Client: The target is a DUF4351 domain-containing protein from Planktothrix agardhii: MTQGRAEGRAEGRAEGRAEGRAEGIEIGQINLIKRQLKRQLGELNQSIEDSLSQLSSEQLSALAEAIFDFSSVGDLSSWLETNCPS

The starting antibody Fv is: VH: EVQLVESGAEVKKPGSSVKVSCMASGGTFSRLSISWVRQAPGQGLEWMGGIIISWGVTNYAQKFQGRVTITADASTSTVYMELSSLRSEDTAVYYCARIRFTRPGSIRSGSLDVWGQGTTVTVSS VL: QSALTQPASLSGSPGQSITISCSGSSSNIGGGYAVSWYQQHPGKAPKLIIYDDSKRPSGVSDRLSGSKSGTTASLTISGLQAEDEADYYCSSSQKGFSFVFGGGTKLTVL

In silico complex, binder last:
Amino acid sequence: MTQGRAEGRAEGRAEGRAEGRAEGIEIGQINLIKRQLKRQLGELNQSIEDSLSQLSSEQLSALAEAIFDFSSVGDLSSWLETNCPS
Amino acid sequence: EVQLVESGAEVKKPGSSVKVSCMASGGTFSRLSISWVRQAPGQGLEWMGGIIISWGVTNYAQKFQGRVTITADASTSTVYMELSSLRSEDTAVYYCARIRFTRPGSIRSGSLDVWGQGTTVTVSS
Amino acid sequence: QSALTQPASLSGSPGQSITISCSGSSSNIGGGYAVSWYQQHPGKAPKLIIYDDSKRPSGVSDRLSGSKSGTTASLTISGLQAEDEADYYCSSSQKGFSFVFGGGTKLTVL
Repeated sequence: MTQGRAEGRAEGRAEGRAEGRAEGIEIGQINLIKRQLKRQLGELNQSIEDSLSQLSSEQLSALAEAIFDFSSVGDLSSWLETNCPS
Repeated sequence: EVQLVESGAEVKKPGSSVKVSCMASGGTFSRLSISWVRQAPGQGLEWMGGIIISWGVTNYAQKFQGRVTITADASTSTVYMELSSLRSEDTAVYYCARIRFTRPGSIRSGSLDVWGQGTTVTVSS
Repeated sequence: QSALTQPASLSGSPGQSITISCSGSSSNIGGGYAVSWYQQHPGKAPKLIIYDDSKRPSGVSDRLSGSKSGTTASLTISGLQAEDEADYYCSSSQKGFSFVFGGGTKLTVL
């Protein structure tokens, strides 16, 4: 009885730490990618900034590979269209 | 299906401006991307510029930079192209066309899959 | 002065095949940018007939096929019919959601 409850709490804390680390990594990826985009392309409008914050970890990884192809905000916006189809 | 309906023919004097409208129906207006392409009499197609409405991003061909402005009005589902400082060589049919991106994750995939009927603009003195 | 070079005119007989060439550069066709082809009958808006180098939109005949090699794209029309008589434009996408067009080819079916 007591050991099962203690194991349940320990597993809950371990899951909470793993979820928090995953969220922190995603936030860090977004911030890093935004800094790189601003250096490369200049200021981004709010609509684009908000869209970047909604990207998944997989999409951010794909964006990190694509960024080397970008010459303007137009290329970023085209890329966003292909990754957010209607 | 998406349809594009353009405004009627215009006759303009040199030095004036023209604003052509392109009303979209079918589909979601905020998700459209629109190019403007013109065709002078007996000539080929010439890309002028475009807009990705989702992001409010425009781009213009170098030849038209400073003379062309493309805008969108979501309340009327209409994209506008305004060309200023008109000259006789601006006499053409002006088309709006939807940009379709067909390769996910690529910026190298655009085509123009839906076209308006064209707007004839005649610039004469 | 067109970024893409096409023959100005071509002709063929009914039932024959014809190929329209479209020569570009490393900044467009040769850079992996999607090629599209447009058919335009007199007085009409252009119509997309080939996209993404070789794909056909719904409703476009399988007599029309596109291909690309290096910096050159090609449109082949087999089994020529009178309705194929039109102007044909190649186009390549470019950076910034922009496009370049060929000068156009007037196809006559005799």

How does it sit?

Consultant: The structures and outcomes here are predictions, with no experimental check. Numbering runs sequentially along each chain. Heavy CDR-H2 lies against the target's helices around Ile48 and Ser77, heavy Arg31 pairs with target Glu81, and CDR-H3 and light CDR-L3 cover the target from Asp69 to Thr82.

Client: What does heavy Ile52 to Gln do?

Consultant: The isoleucine rests on target Ser77 and Glu81. The swap is predicted to improve binding and is kept. Glutamine hydrogen-bonds to both and to Ser78, perhaps outweighing the loss of heavy Arg31's salt bridge.

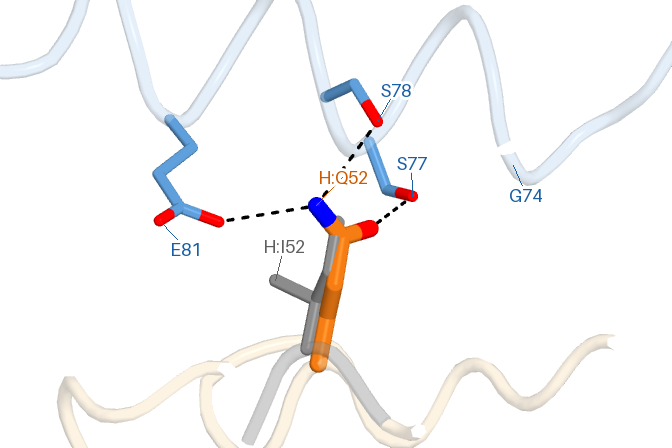
Heavy Ile52 to Gln near target Ser77, Ser78 and Glu81, with old side chain gray, new orange and target blue. Here and below, any dashes link polar atoms that lie close in one sampled model; the text counts only contacts that most of the models share.

Client: And heavy Ser54 to Arg?

Consultant: The serine's backbone bonds to target Ser47. This variant is predicted to bind better and becomes the best design so far. Arginine makes the same bond, so the contacts leave the gain unexplained.

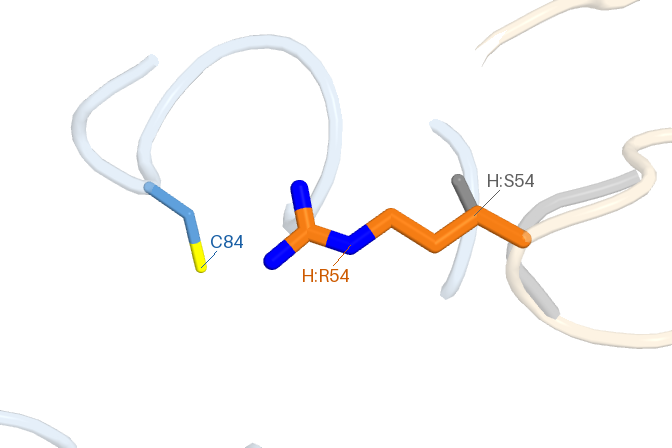
Heavy Ser54 to Arg, with target Cys84.

Client: What about heavy Phe101 to Leu, with light Gly96 and Phe97 both to Tyr?

Consultant: Phe101 lies against target Ser78, Glu81 and Thr82, Gly96's backbone bonds to Asp75, and Phe97 covers Gly74. The variant is predicted to bind far worse and is dropped. No reliable placement emerges. The tyrosines may crowd the interface, but no swap can be singled out.

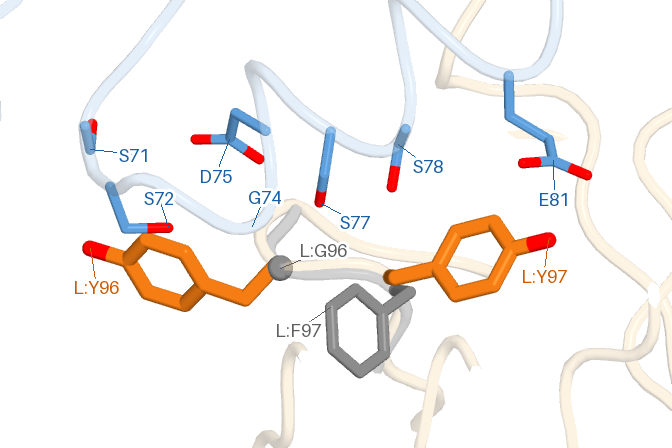
Light Gly96 and Phe97 to Tyr near target Gly74 and Asp75.

Client: Suppose heavy Leu32 goes to Phe, Gln52 back to Ile, and Trp55 to Phe?

Consultant: Leu32 has no lasting target contact, Gln52 has its hydrogen bonds, and Trp55 sits among target Ile48, Ser51, Ser77 and Leu80. Together the swaps are predicted to improve binding, and all carry forward. Phe32 makes no lasting contact either, Ile52 rests on target Ser77, Ser78 and Glu81, and Phe55 adds Ser47 and Glu81 to its site. Heavy Arg31 and Arg54 now form salt bridges with Glu81. The smaller ring may ease that arrangement, though credit belongs to the group.

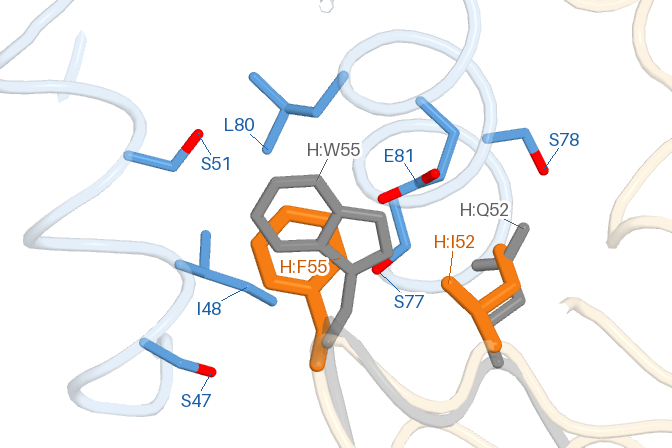
Heavy Trp55 to Phe and Gln52 to Ile near target Ile48, Ser77, Leu80 and Glu81.

Client: How about heavy Phe55 to Tyr?

Consultant: The ring occupies the site lined by target Ile48 and Leu80. Tyrosine is predicted to bind about equally, so Phe stays. Its new hydrogen bond to target Ser51 may be offset by heavy Arg54 losing Glu81.

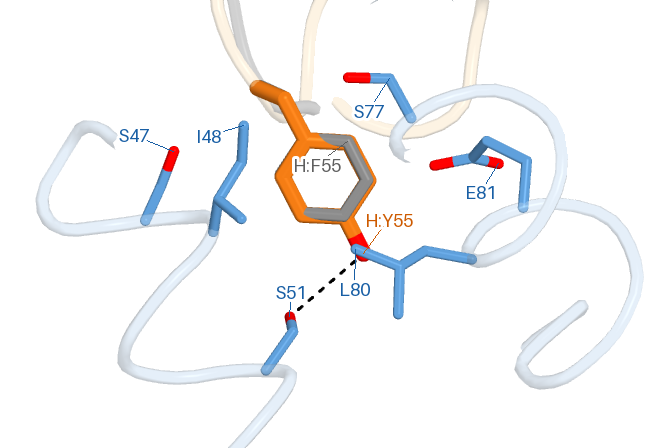
Heavy Phe55 to Tyr near target Ile48, Ser51 and Leu80.

Client: Light Gly96 to Ser?

Consultant: Glycine bonds to target Asp75 through its backbone. Predicted binding hardly moves, and Gly remains. Serine adds hydrogen bonds to target Ser72 and Asp75, which may merely replace bonds to water.

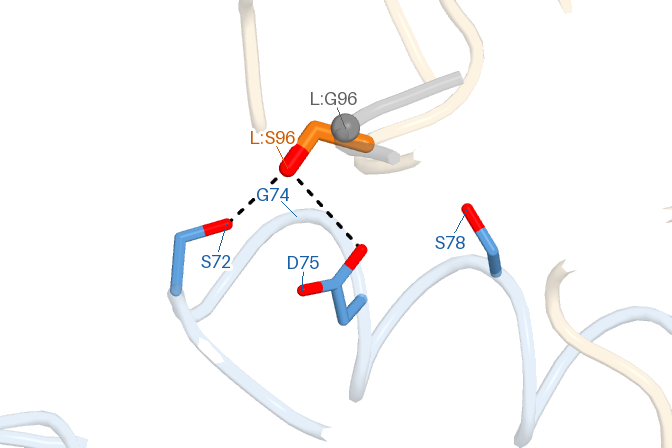
Light Gly96 to Ser near target Ser72, Gly74 and Asp75.

Client: What of heavy Arg31 to Asn, Gly105 to Glu and Ile107 to Asn?

Consultant: Arg31 pairs with target Glu81, Gly105's backbone bonds to Trp79, and Ile107 nestles against Asp69, Phe70, Asp75 and Trp79. The set is predicted to impair binding and is discarded. Asn31 bonds to target Ser86 instead, Glu105 grazes Asn83, and Asn107 brings a polar group to the aromatic rings, while bonding to Asp75 and Ser78. Light Lys95 also loses its salt bridge to Asp69. Lost charge pairs and reduced hydrophobic contact could both contribute.

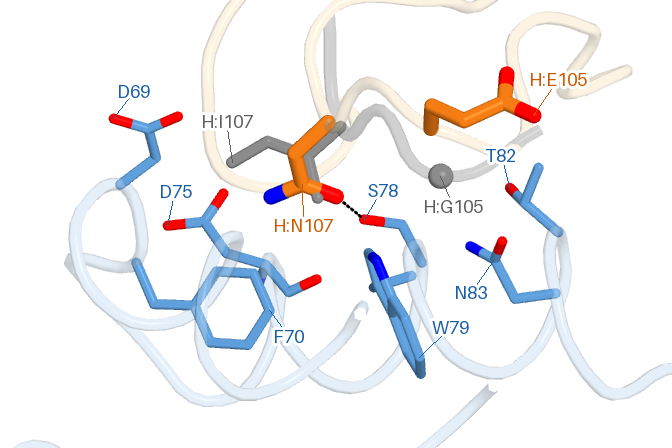
Heavy Ile107 to Asn and Gly105 to Glu near target Phe70, Trp79 and Asn83.

Client: And heavy Phe55 to Tyr plus light Gly96 to Ser, with heavy Arg103 to Gly?

Consultant: Phe55 and Gly96 sit as before, and Arg103 only brushes target Thr82. Binding is predicted to be much the same, so none is adopted. Tyr55 and Ser96 repeat their earlier bonds, heavy Arg54 again loses Glu81, and Gly103 still brushes Thr82, suggesting Arg103 contributes little.

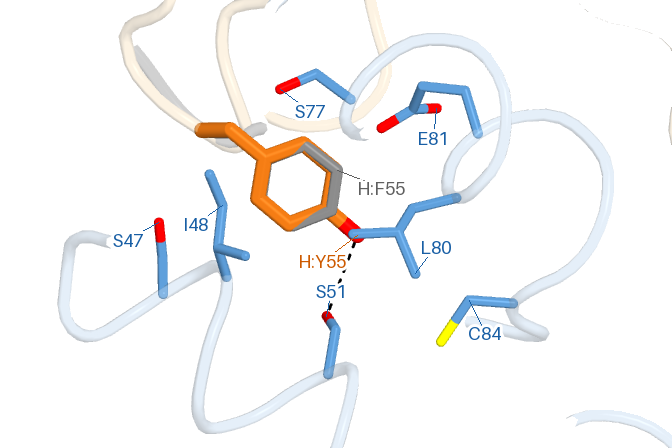
Heavy Phe55 to Tyr near target Ser47, Ser51 and Glu81.

Client: What happens with heavy Val57 to His?

Consultant: Valine leans on target Val73 and Ser77. The variant is predicted to bind worse, so Val stays. Histidine reaches target Ile48 and hydrogen-bonds to Ser77, but a larger, polar ring probably suits this partly hydrophobic spot less.

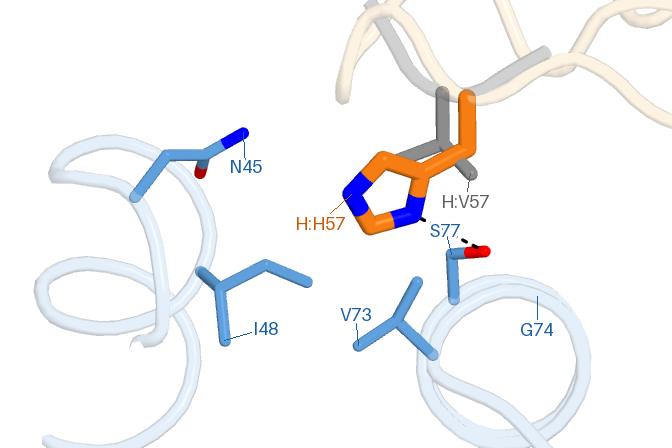
Heavy Val57 to His near target Ile48, Val73 and Ser77.

Client: Heavy Gly105 to Phe?

Consultant: Glycine offers its backbone bond to target Trp79. Predicted binding is comparable, and the swap is left out. Phenylalanine meets target Ala62 and Asn83, and the backbone bond moves to Asn83, apparently an even trade.

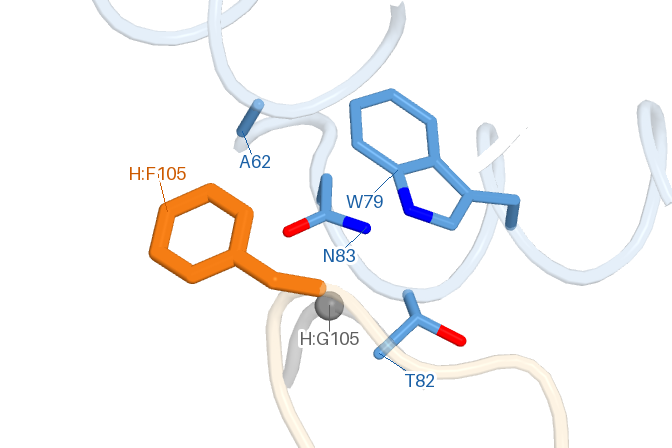
Heavy Gly105 to Phe near target Ala62, Trp79 and Asn83.

Client: How does heavy Arg100 to Ile fare?

Consultant: This arginine has no persistent target contact. The prediction is essentially unchanged, so Arg remains. Isoleucine makes none either, which likely explains the indifference.

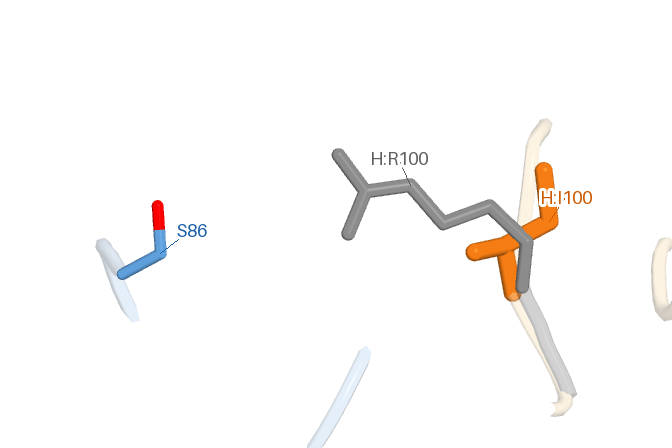
Heavy Arg100 to Ile, with target Ser86.

Client: And heavy Arg103 to Lys?

Consultant: Arginine just skims target Thr82. Lysine is predicted to bind similarly and is not kept. It skims Thr82 too, consistent with a peripheral position.

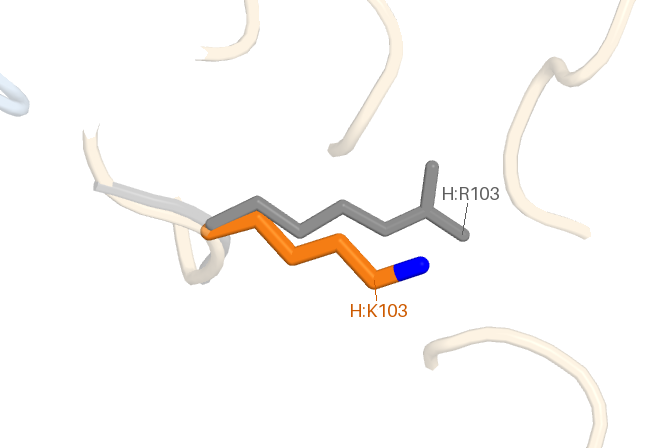
Heavy Arg103 to Lys, with no target residue near enough to draw.

Client: What about heavy Arg54 to Met, Phe55 to Ile and Ile107 to Thr?

Consultant: Arg54 bonds to target Ser51 and Glu81, Phe55 lies by Ile48 and Leu80, and Ile107 meets Phe70 and Trp79. These swaps are predicted to impair binding greatly and are dropped. The antibody finds no dependable position. Removing a charge and shrinking both hydrophobic side chains may be too much at once.

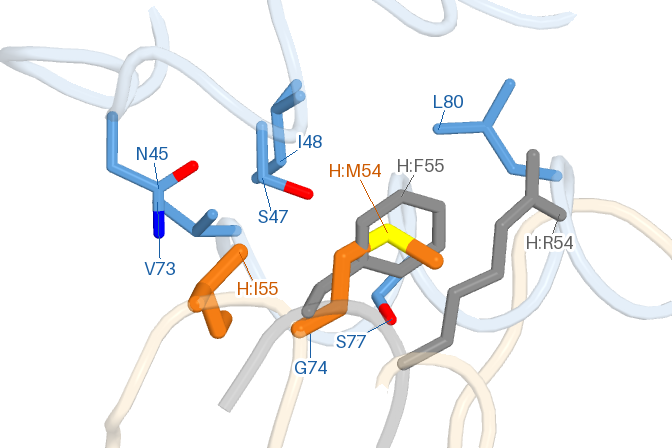
Heavy Phe55 to Ile and Arg54 to Met near target Ser47, Ile48 and Leu80.

Client: Suppose heavy Phe101 goes to Met, heavy Ile107 to Glu, and light Lys95 to Arg?

Consultant: Phe101 covers target Ser78, Glu81 and Thr82, Ile107 adjoins Asp69 and the aromatic rings, and Lys95 pairs with Asp69. The combination is predicted to bind much worse and is set aside. Met101 loses Glu81, Arg95 moves its salt bridge to Asp75, and Glu107 puts negative charge beside Asp69. Repulsion is plausible, though these effects cannot be separated.

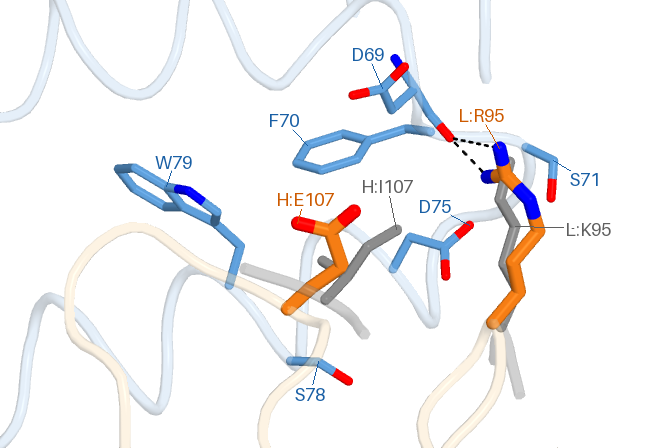
Heavy Ile107 to Glu and light Lys95 to Arg near target Asp69, Phe70 and Asp75.

Client: And heavy Phe101 to Tyr?

Consultant: The ring spans target Ser78, Glu81 and Thr82. Predicted binding stays about level, so Phe remains. Tyrosine touches the same residues, suggesting its hydroxyl adds little.

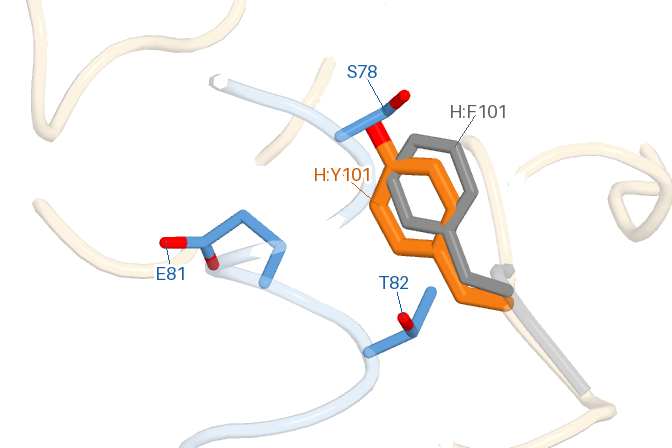
Heavy Phe101 to Tyr near target Ser78, Glu81 and Thr82.

Client: Which design comes out best?

Consultant: The one carrying heavy Leu32 to Phe, Ser54 to Arg and Trp55 to Phe, with Ile52 restored. It is predicted to bind far better than the start: VH: EVQLVESGAEVKKPGSSVKVSCMASGGTFSRFSISWVRQAPGQGLEWMGGIIIRFGVTNYAQKFQGRVTITADASTSTVYMELSSLRSEDTAVYYCARIRFTRPGSIRSGSLDVWGQGTTVTVSS VL: QSALTQPASLSGSPGQSITISCSGSSSNIGGGYAVSWYQQHPGKAPKLIIYDDSKRPSGVSDRLSGSKSGTTASLTISGLQAEDEADYYCSSSQKGFSFVFGGGTKLTVL

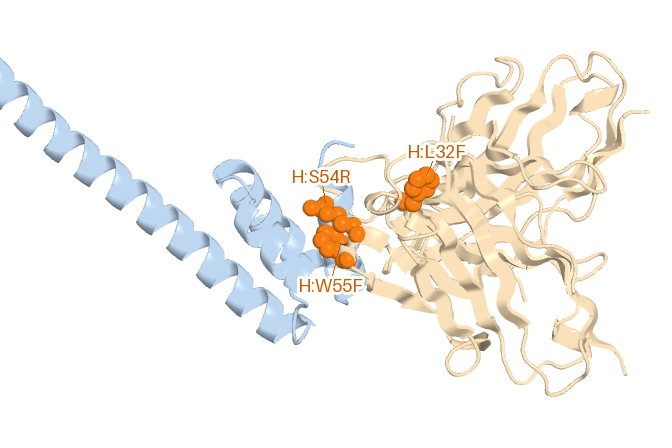
The final complex, target pale blue and antibody pale orange, with changed side chains as orange spheres.

Client: What does this target want?

Consultant: The predictions favor Phe or Tyr at heavy 55, against target Ile48 and Leu80, and at heavy 101, over Ser78 and Thr82. They favor compact hydrophobic side chains at heavy 57, by target Val73, and, less certainly, heavy 107, by Phe70 and Trp79. Heavy 52 takes Ile or Gln depending on its neighbors. The best design offers positive charge to target Glu81 through heavy Arg31 and Arg54, and to Asp69 through heavy Arg108 and light Lys95. Heavy 100 and 103 look tolerant, and extra hydrogen bonds alone often bring no predicted gain. Avoid histidine at heavy 57 and, on evidence from combined swaps only, polar or acidic residues at heavy 107, bulk at light 96, and losing either aromatic ring.